# Designing a minibinder against an AsnC-family transcriptional regulator

A binder for this site has to reconcile greasy and charged chemistry in a small space. The target, an AsnC-family transcriptional regulator from Alphaproteobacteria, presents a strand and loop in which arginines are interspersed with hydrophobic residues, beside a helix bearing leucine and glutamates. Covering the hydrophobic groups risks stripping water from charges and backbone groups that then need new partners.

Target sequence: MKPDATDLRILEALQDNGRMTIAELSERVGLSPSPAHRRQKLLEEAGVIDRYVAVVNPAKVGLPMQAYIFLSLDHHSEQFLSGIEADLMRCPQVLECILLAGEDDFMIHVICEGLEDFENFLKTRVRNIEGVTRIRTSFRLRSLGNGRRVRFS

Starting minibinder, 79 residues: QILVDLEEVIEKLLAKKKNGKKPSKWKLSTIPAKGNEALYEVKDLDDGKIYTATLRLYPETNELVFTVDGEELRFKLER

Here is the predicted structure of the unmutated complex.
């Protein structure tokens, strides 16, 4: 499926508010409700709209600390790296783990209750990884932009 | 400023303690953390001197504060 200009306007609107009613969506994109509903449903069925999720503010649920941990390893076999990825993704503090090209092999994005939680995570789940040669930590002060928004021009 | 790197901040504070003279080699060791505080031992490998570094999170003011033996840098967090 190739989205047309009207479909792109629907996608823009839903990226701003995924809970729009059909009335709100149709008004925003200049369609009557029936065609707007049909286009949205086709975009969902085609997988152009992947899913709808709530976005939680972690600080408001007792998780004010975010950090990015960069790991360098002396082992680069695919089996070894996949094992590390699987283990890290089991940790409740880990939002994502990204395999990198370059000096660092992984970036681990974590959200924690505080510094004790963070240091315990490092101690028990990161520092014991076989082959780790360097661990570098950056604490997040703020985030700019919308990390999930896709722009269409 | 969006990110703050732990080792970069500690190195800046260590240089301040040493009148702007950055050590060529230094080592960081973790001491067990409590609550919203993390403690580190910082060893200057040039002269063998040992410093205590702290990292504190202040949830009330949304600040992350680094110290090395009294030298301090503060960073504001956005929610």
């Amino acid at each position: 499926m190739k989205p047309d200009a009207t479909d792109l306007r629907i996608l823009e609107a839903l990226q701003d508010n995924g809970r729009m009613t059909i009335a709100e969506l149709s008004e925003r994109v200049g369609l009557s409700p029936s065609p707007a509903h049909r286009r949205q449903k086709l975009l969902e069925e085609a997988g152009v709209i992947d899913r709808y999720v709530a976005v939680v503010n972690p600080a408001k649920v007792g998780l004010p600390m975010q950090a990015y941990i960069f790991l360098s390893l002396d082992h680069h076999s695919e089996q070894f790296l996949s094992g590390i990825e699987a283990d890290l993704m089991r940790c409740p503090q880990v939002l994502e783990c990204i395999l990198l090209a370059g000096e660092d092999d992984f970036m681990i994005h974590v959200i924690c209750e505080g510094l004790e939680d963070f240091e315990n995570f490092l101690k028990t789940r990161v520092r014991n990884i076989e082959g780790v040669t360097r661990i570098r930590t950056s604490f997040r002060l703020r985030s700019l932009g919308n990390g999930r928004r896709v722009r269409f021009s | 400023q969006i990110l703050v790197d732990l080792e970069e901040v500690i190195e800046k504070l260590l240089a301040k303690k040493k009148n702007g003279k950055k050590p060529s080699k230094w080592k960081l060791s973790t001491i067990p953390a409590k609550g919203n505080e993390a403690l580190y031992e910082v060893k200057d490998l040039d002269d063998g001197k040992i410093y205590t570094a702290t990292l504190r999170l202040y949830p009330e003011t949304n600040e992350l504060v680094f110290t090395v033996d009294g030298e301090e840098l503060r960073f504001k967090l956005e929610r």

Nothing here is measured: the structures and outcomes all come from a structure prediction model. Each step applies edits to the parent, the best design so far, and is compared with it. Edited positions always belong to the binder.

## Step 1

The edits are Q1->L, D5->F, L6->F and F75->E. Q1 and F75 rest against target L141, D5 forms a salt bridge with target R136, and L6 contacts target F139 while pairing its backbone with target T137.

Our model suggests that these edits hinder recognition of the target. No reliable binding pose emerges. Removing a salt bridge and putting a charge beside a leucine are both plausible costs.

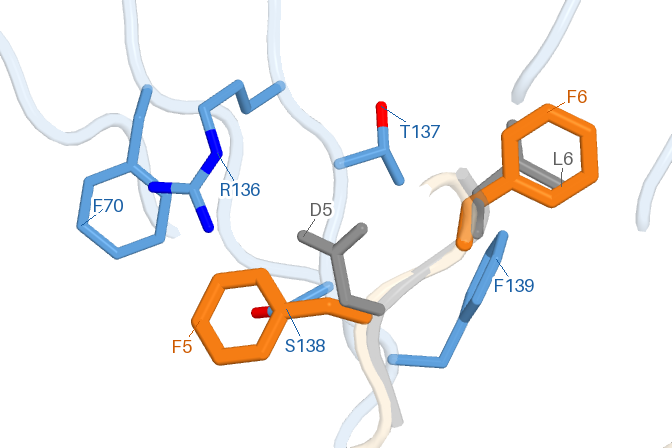
D5->F and L6->F near target R136, T137 and F139, with old side chains gray, new ones orange and target residues blue. Dashes in these pictures mark polar contacts in a single prediction; the discussion ignores those that don't recur across predictions.

## Step 2

D5->Y replaces the strand aspartate paired with target R136, and K34->H replaces a lysine that grazes target E116.

The predicted affinity is compromised, and the parent stays. The model cannot place this variant with confidence. Tyrosine lacks the charge that complements arginine, which may matter, though the histidine could also contribute.

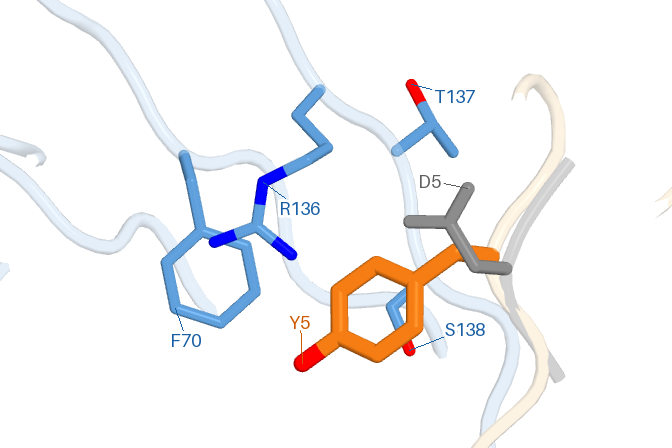
D5->Y near target F70, R136 and S138.

## Step 3

This step combines I2->L, L6->F, L55->K and L57->V. I2 pairs with the backbone of target L141 and R142 and touches target L144. L6 and L55 meet target F139, while L55 and L57 meet target L115.

The variant is predicted to bind less tightly than the parent. Its pose is uncertain. One suspect is lysine 55, whose charge would be costly to bury between hydrophobic side chains.

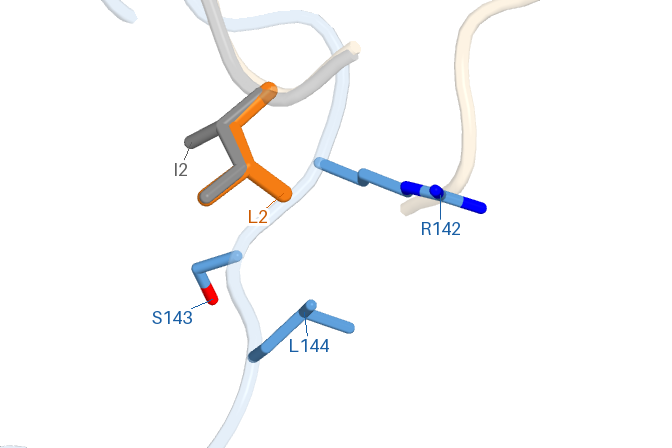
I2->L near target R142 and L144.

## Step 4

I2->N and L3->T make the N-terminus more polar. I2 lies along target L141, R142 and L144, and L3 leans on target Y68, S138 and R140.

In silico, affinity improves over the parent, and both edits carry forward. N2 keeps the backbone pairing and the contact with target L144, while T3 retains only target Y68. The contacts do not explain the gain, although threonine's preference for strands may help.

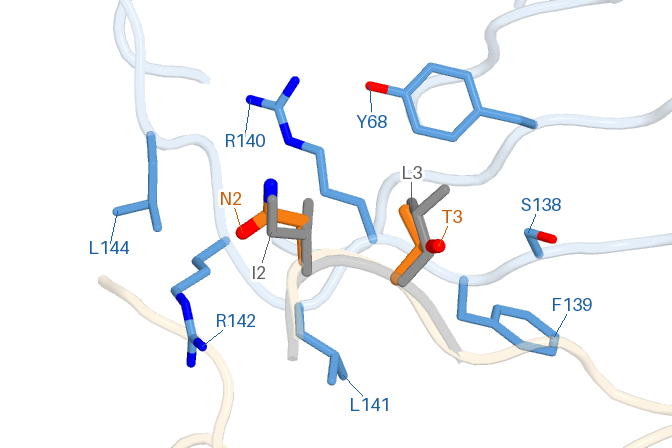
I2->N and L3->T near target Y68, R140, R142 and L144.

## Step 5

A38->G alters a strand residue that skims target L115 and E119. E78->K alters a loop residue that touches target R142 and pairs with the backbone of target L141.

For this binder, the pair is predicted to hinder binding. Both positions keep their contacts, and binder D5 gains a hydrogen bond to target S138. Lysine may be repelled by the arginine, and glycine may loosen the strand.

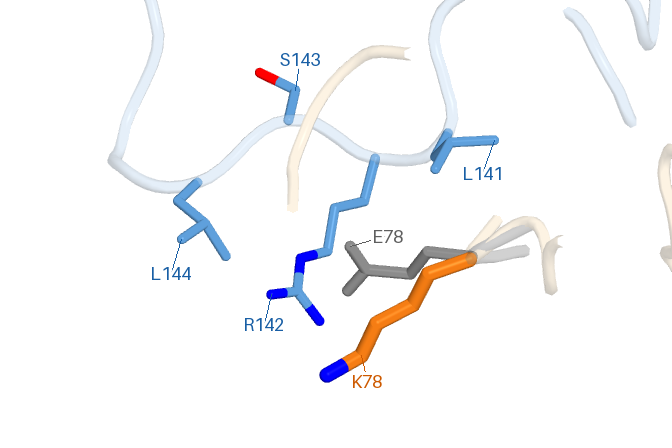
E78->K near target L141 and R142.

## Step 6

F66->Q and L77->F change strand residues that sit against target F139 and L141, respectively.

When these edits are applied, binding should weaken. F77 still meets target L141 and binder L57 picks up target M65, but Q66 makes no lasting contact. Losing the ring-to-ring packing is a likely cost.

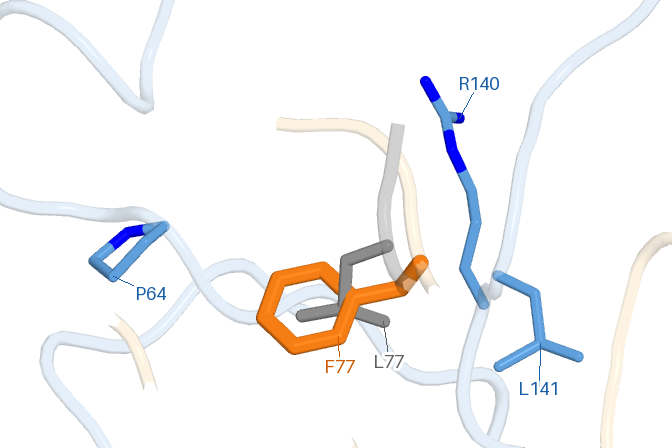
L77->F near target P64 and L141.

## Step 7

The edits are K27->I, T30->V, L55->I and R79->Q. K27 has no persistent target contact, T30 touches target R127, and L55 lies against target L115 and F139. The terminal R79 brushes target N57 and A59.

Our model suggests that this set enhances recognition, so it becomes the parent. Q79 settles against target A59 and P64 and hydrogen-bonds to the proline's backbone. I55 keeps both partners, V30 makes only glancing contacts, and I27 stays clear. Binder N2 gains packing with target R142, as does binder Y40 with target E119. The anchored C-terminus is a plausible reason, but no edit is tested alone.

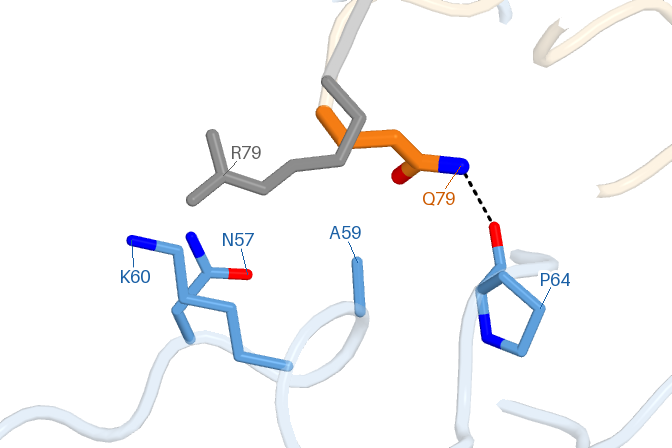
R79->Q near target N57, A59 and P64.

## Step 8

This step applies V30->A, A38->V, F75->Y and Q79->V. V30 grazes target E119 and R127, A38 touches target L115, F75 touches target L141, and Q79 holds target A59 and P64.

Computed affinity is compromised. Of the terminal contacts, V79 keeps only target A59. Binder V38 and A33 gain packing with target E119, while binder Y40 loses it. Valine's side chain cannot hydrogen-bond, which may account for part of the decline.

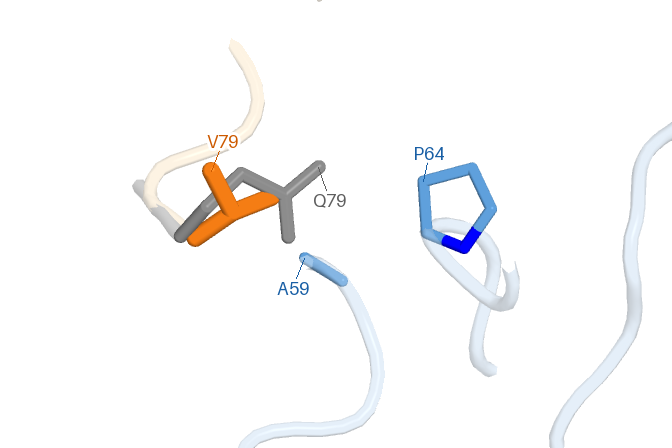
Q79->V near target A59 and P64.

## Step 9

E7->S removes a helix glutamate that forms a salt bridge with target R134. L57->H replaces a leucine resting on target L115.

The modelled complex is less tightly bound than the parent's. S7 has no stable partner, and H57 shifts to target P64 and M65. Binder A38 also lets go of target L115. A lost charge pair and poorer cover for that leucine could each contribute.

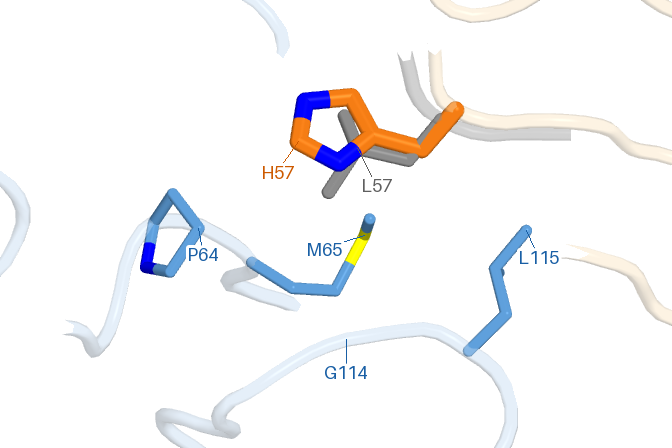
L57->H near target P64, M65 and L115.

## Step 10

T3->N changes the residue against target Y68. G35->F changes a loop glycine whose backbone hydrogen-bonds to target E116.

In silico, affinity declines relative to the parent. N3 only brushes its neighbours, and F35 loses the hydrogen bonds. Glycine may permit a close approach or a backbone shape that phenylalanine cannot match.

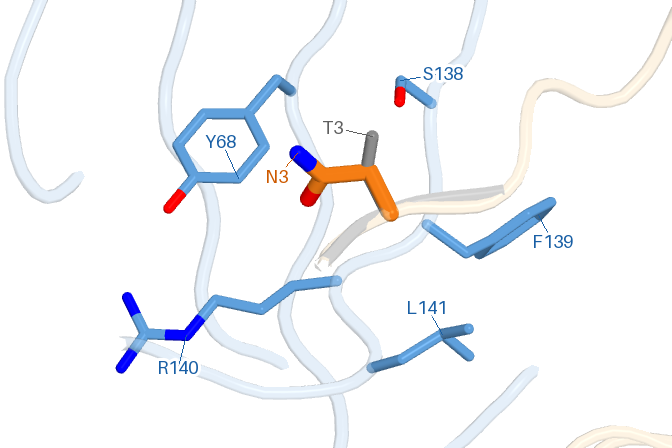
T3->N near target Y68, S138 and R140.

## Step 11

The edits are T3->D, V4->L, L64->V and Q79->R. T3 touches target Y68, and V4 pairs with the backbone of target F139 while contacting target L141. L64 meets the ring of target F139, and Q79 holds target A59 and P64.

For this binder, the combination is predicted to hinder binding severely. No dependable pose remains to inspect. Replacing two β-branched residues may destabilize the pairing strand, and the terminal glutamine is gone too.

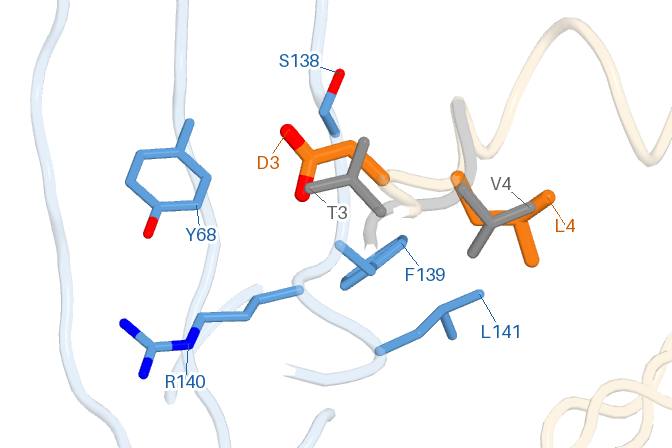
V4->L and T3->D near target Y68, F139 and L141.

## Step 12

D5->N neutralizes the partner of target R136, and A38->I enlarges a residue touching target L115.

With these edits, the interaction should weaken. N5 hydrogen-bonds to target T137 and S138 instead, and I38 reaches target L115, F118 and E119. Binder E7 loses its salt bridge, and binder Y40 its hydrogen bond to target E119. The added contacts apparently cannot repay the lost ones.

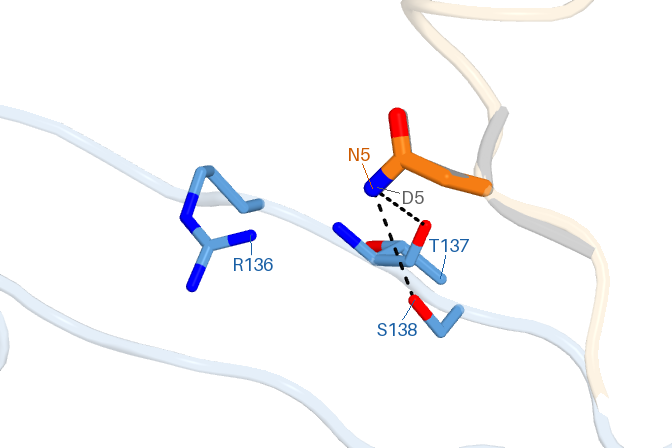
D5->N near target R136, T137 and S138.

## Step 13

This step combines K34->Q, N36->K, I55->N and L77->I. K34 skims target E116, and N36 skims target E113, G114 and L115. I55 meets target L115 and F139, and L77 meets target L141.

Our model suggests that these edits impair recognition. I77 keeps its contact, but N55 loses target F139, and binder G35 loses its hydrogen bonds to target E116. An amide probably suits this hydrophobic patch poorly, and the edits beside the glycine may displace its loop.

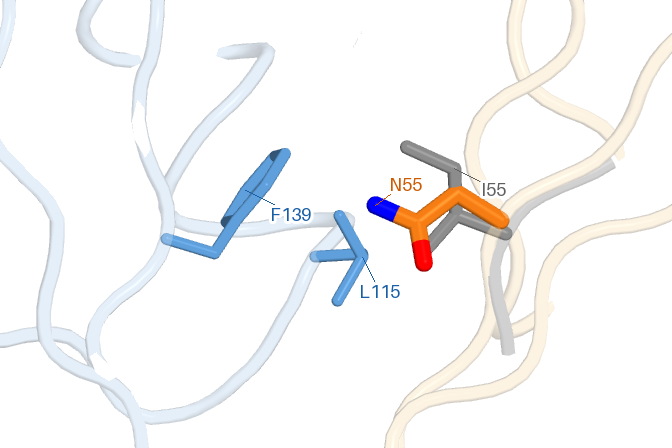
I55->N near target L115 and F139.

## Step 14

F66->Y adds a hydroxyl to the ring against target F139, and L77->V shortens the side chain against target L141.

Predicted affinity is badly compromised. Both new residues make only faint contact, and binder E7 loses its salt bridge to target R134. The hydroxyl may be hard to accommodate, and valine may be too short.

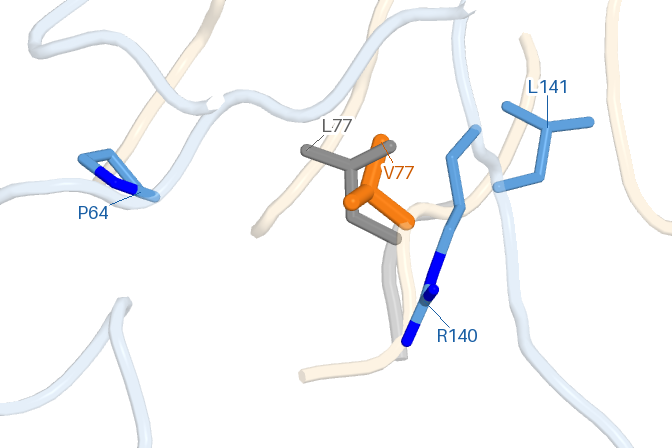
L77->V near target P64, R140 and L141.

## Step 15

F66->L replaces the aromatic partner of target F139. E78->L replaces a glutamate that, in this parent, forms a salt bridge with target R142.

The variant is expected to bind far less tightly than the parent. L66 falls out of contact, and L78 keeps its backbone pairing and packing but has no charge to offer. Hydrophobicity alone seems insufficient at position 66, though the lost salt bridge may share the blame.

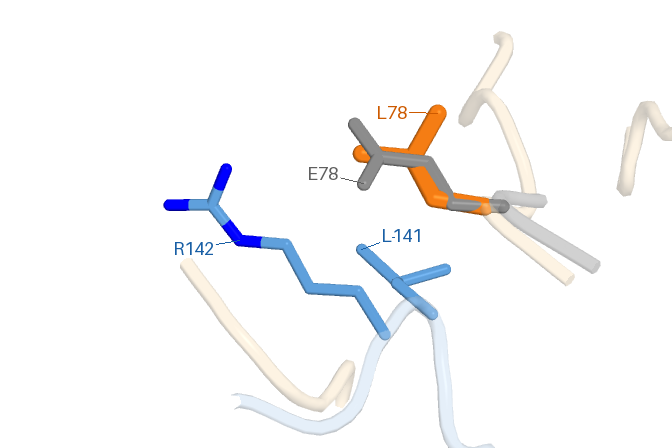
E78->L near target L141 and R142.

## Step 16

N2->W and Q79->L alter both ends of the binder. N2 touches target R142 and L144 and hydrogen-bonds to the arginine, while Q79 hydrogen-bonds to the backbone of target P64.

In silico, affinity falls below the parent's. Both replacements preserve the packing, and W2 keeps the backbone pairing, but those two additional hydrogen bonds disappear. This suggests that the amides offer something bulk does not.

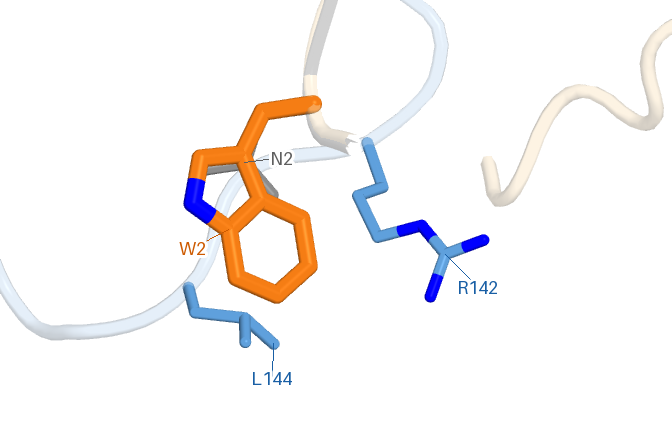
N2->W near target R142 and L144.

## Step 17

T3->N and F66->Y now appear together, at the positions facing target Y68 and F139.

For this binder, they are predicted to hinder binding greatly. The model finds no trustworthy pose. Both variants carrying Y66 fall steeply, which casts suspicion on the hydroxyl without isolating it.

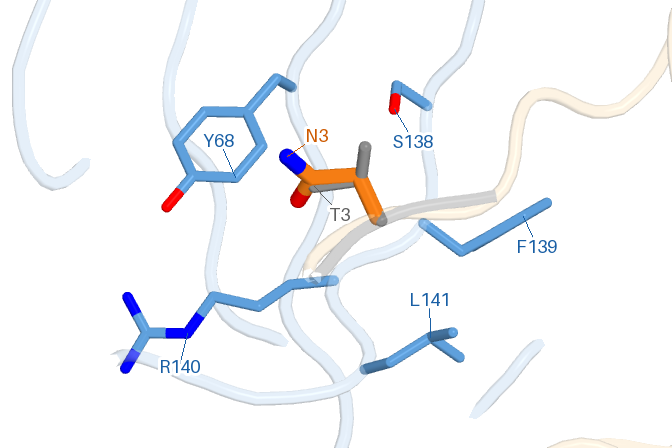
T3->N near target Y68, F139 and R140.

## Step 18

The edits are Q1->T, D5->K, N36->V and E78->Y. Q1 touches target L141, and N36 grazes the region around target L115. D5 and E78 form salt bridges with target R136 and R142.

When these edits are applied, binding should weaken sharply. Both salt bridges vanish, T1 and K5 make only slight contact, and binder G35 loses its backbone pairing with target E116. Removing two acids and adding a lysine probably mismatches this arginine-rich surface.

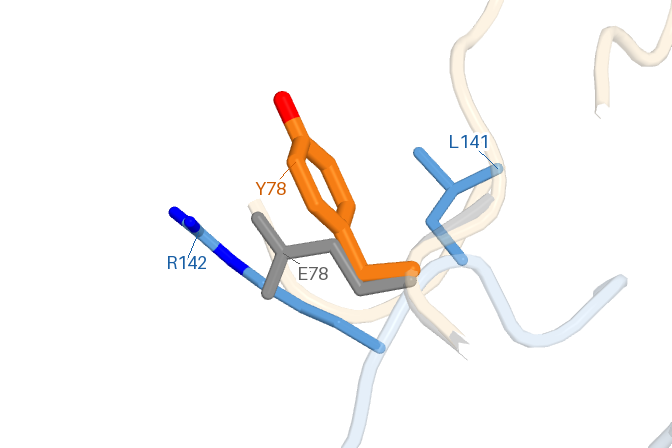
E78->Y near target L141 and R142.

## Step 19

P32->S changes a strand residue with no regular target contact, and L77->M changes the leucine against target L141.

Our model suggests that the pair enhances recognition, and both edits are kept. M77 still meets target L141, and S32 stays out of contact. Binder A33 gains packing with target E119 and binder G35 a backbone hydrogen bond with target L115, although binder A38 and Q79 each lose some packing. Replacing proline may relax the strand, or flexible methionine may fit better.

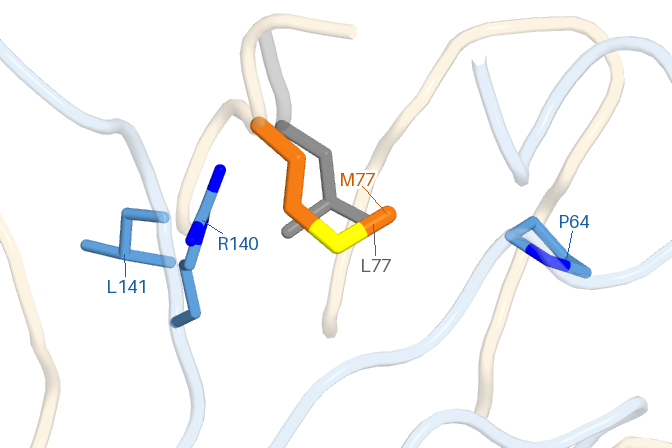
L77->M near target P64, R140 and L141.

## The resulting design

The best design carries I2->N, L3->T, K27->I, T30->V, P32->S, L55->I, L77->M and R79->Q. It is predicted to bind far better than the start, with a confidently modelled interface.

Final sequence: QNTVDLEEVIEKLLAKKKNGKKPSKWILSVISAKGNEALYEVKDLDDGKIYTATIRLYPETNELVFTVDGEELRFKMEQ

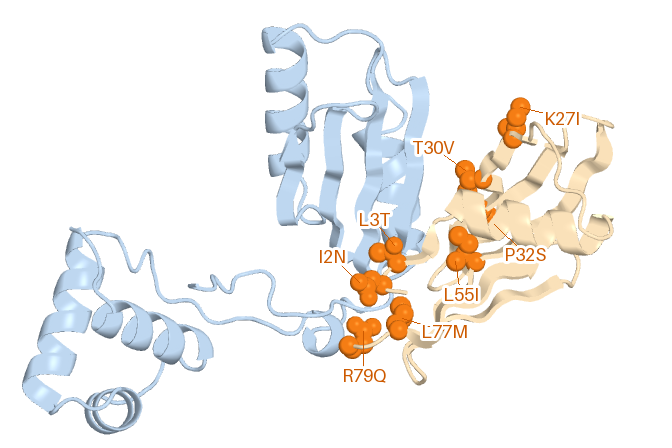
The final complex, with the target pale blue, the binder pale orange and side chains that differ from the start as orange spheres.

## What this target wants

Because edits come in groups, these preferences are inferences. The predictions favor backbone pairing from binder positions 2, 4, 6 and 78 to target T137, F139, L141 and R142, surrounded by hydrophobic packing. Binder L6, I55, L64 and F66 cover target F139, with I55 also reaching target L115. Binder V4, F75 and M77 cover target L141.

Around this core, they favor acids at binder positions 5, 7 and 78, facing target R136, R134 and R142. Asparagine at 2, threonine at 3 and glutamine at 79 suit the ends. Against the target helix, glycine at 35 allows backbone hydrogen bonds to target L115 and E116, and tyrosine at 40 engages target E119.

The predictions argue against neutralizing or reversing those acids, putting polar side chains at 55, adding bulk at 35, or replacing F66, even with tyrosine or leucine.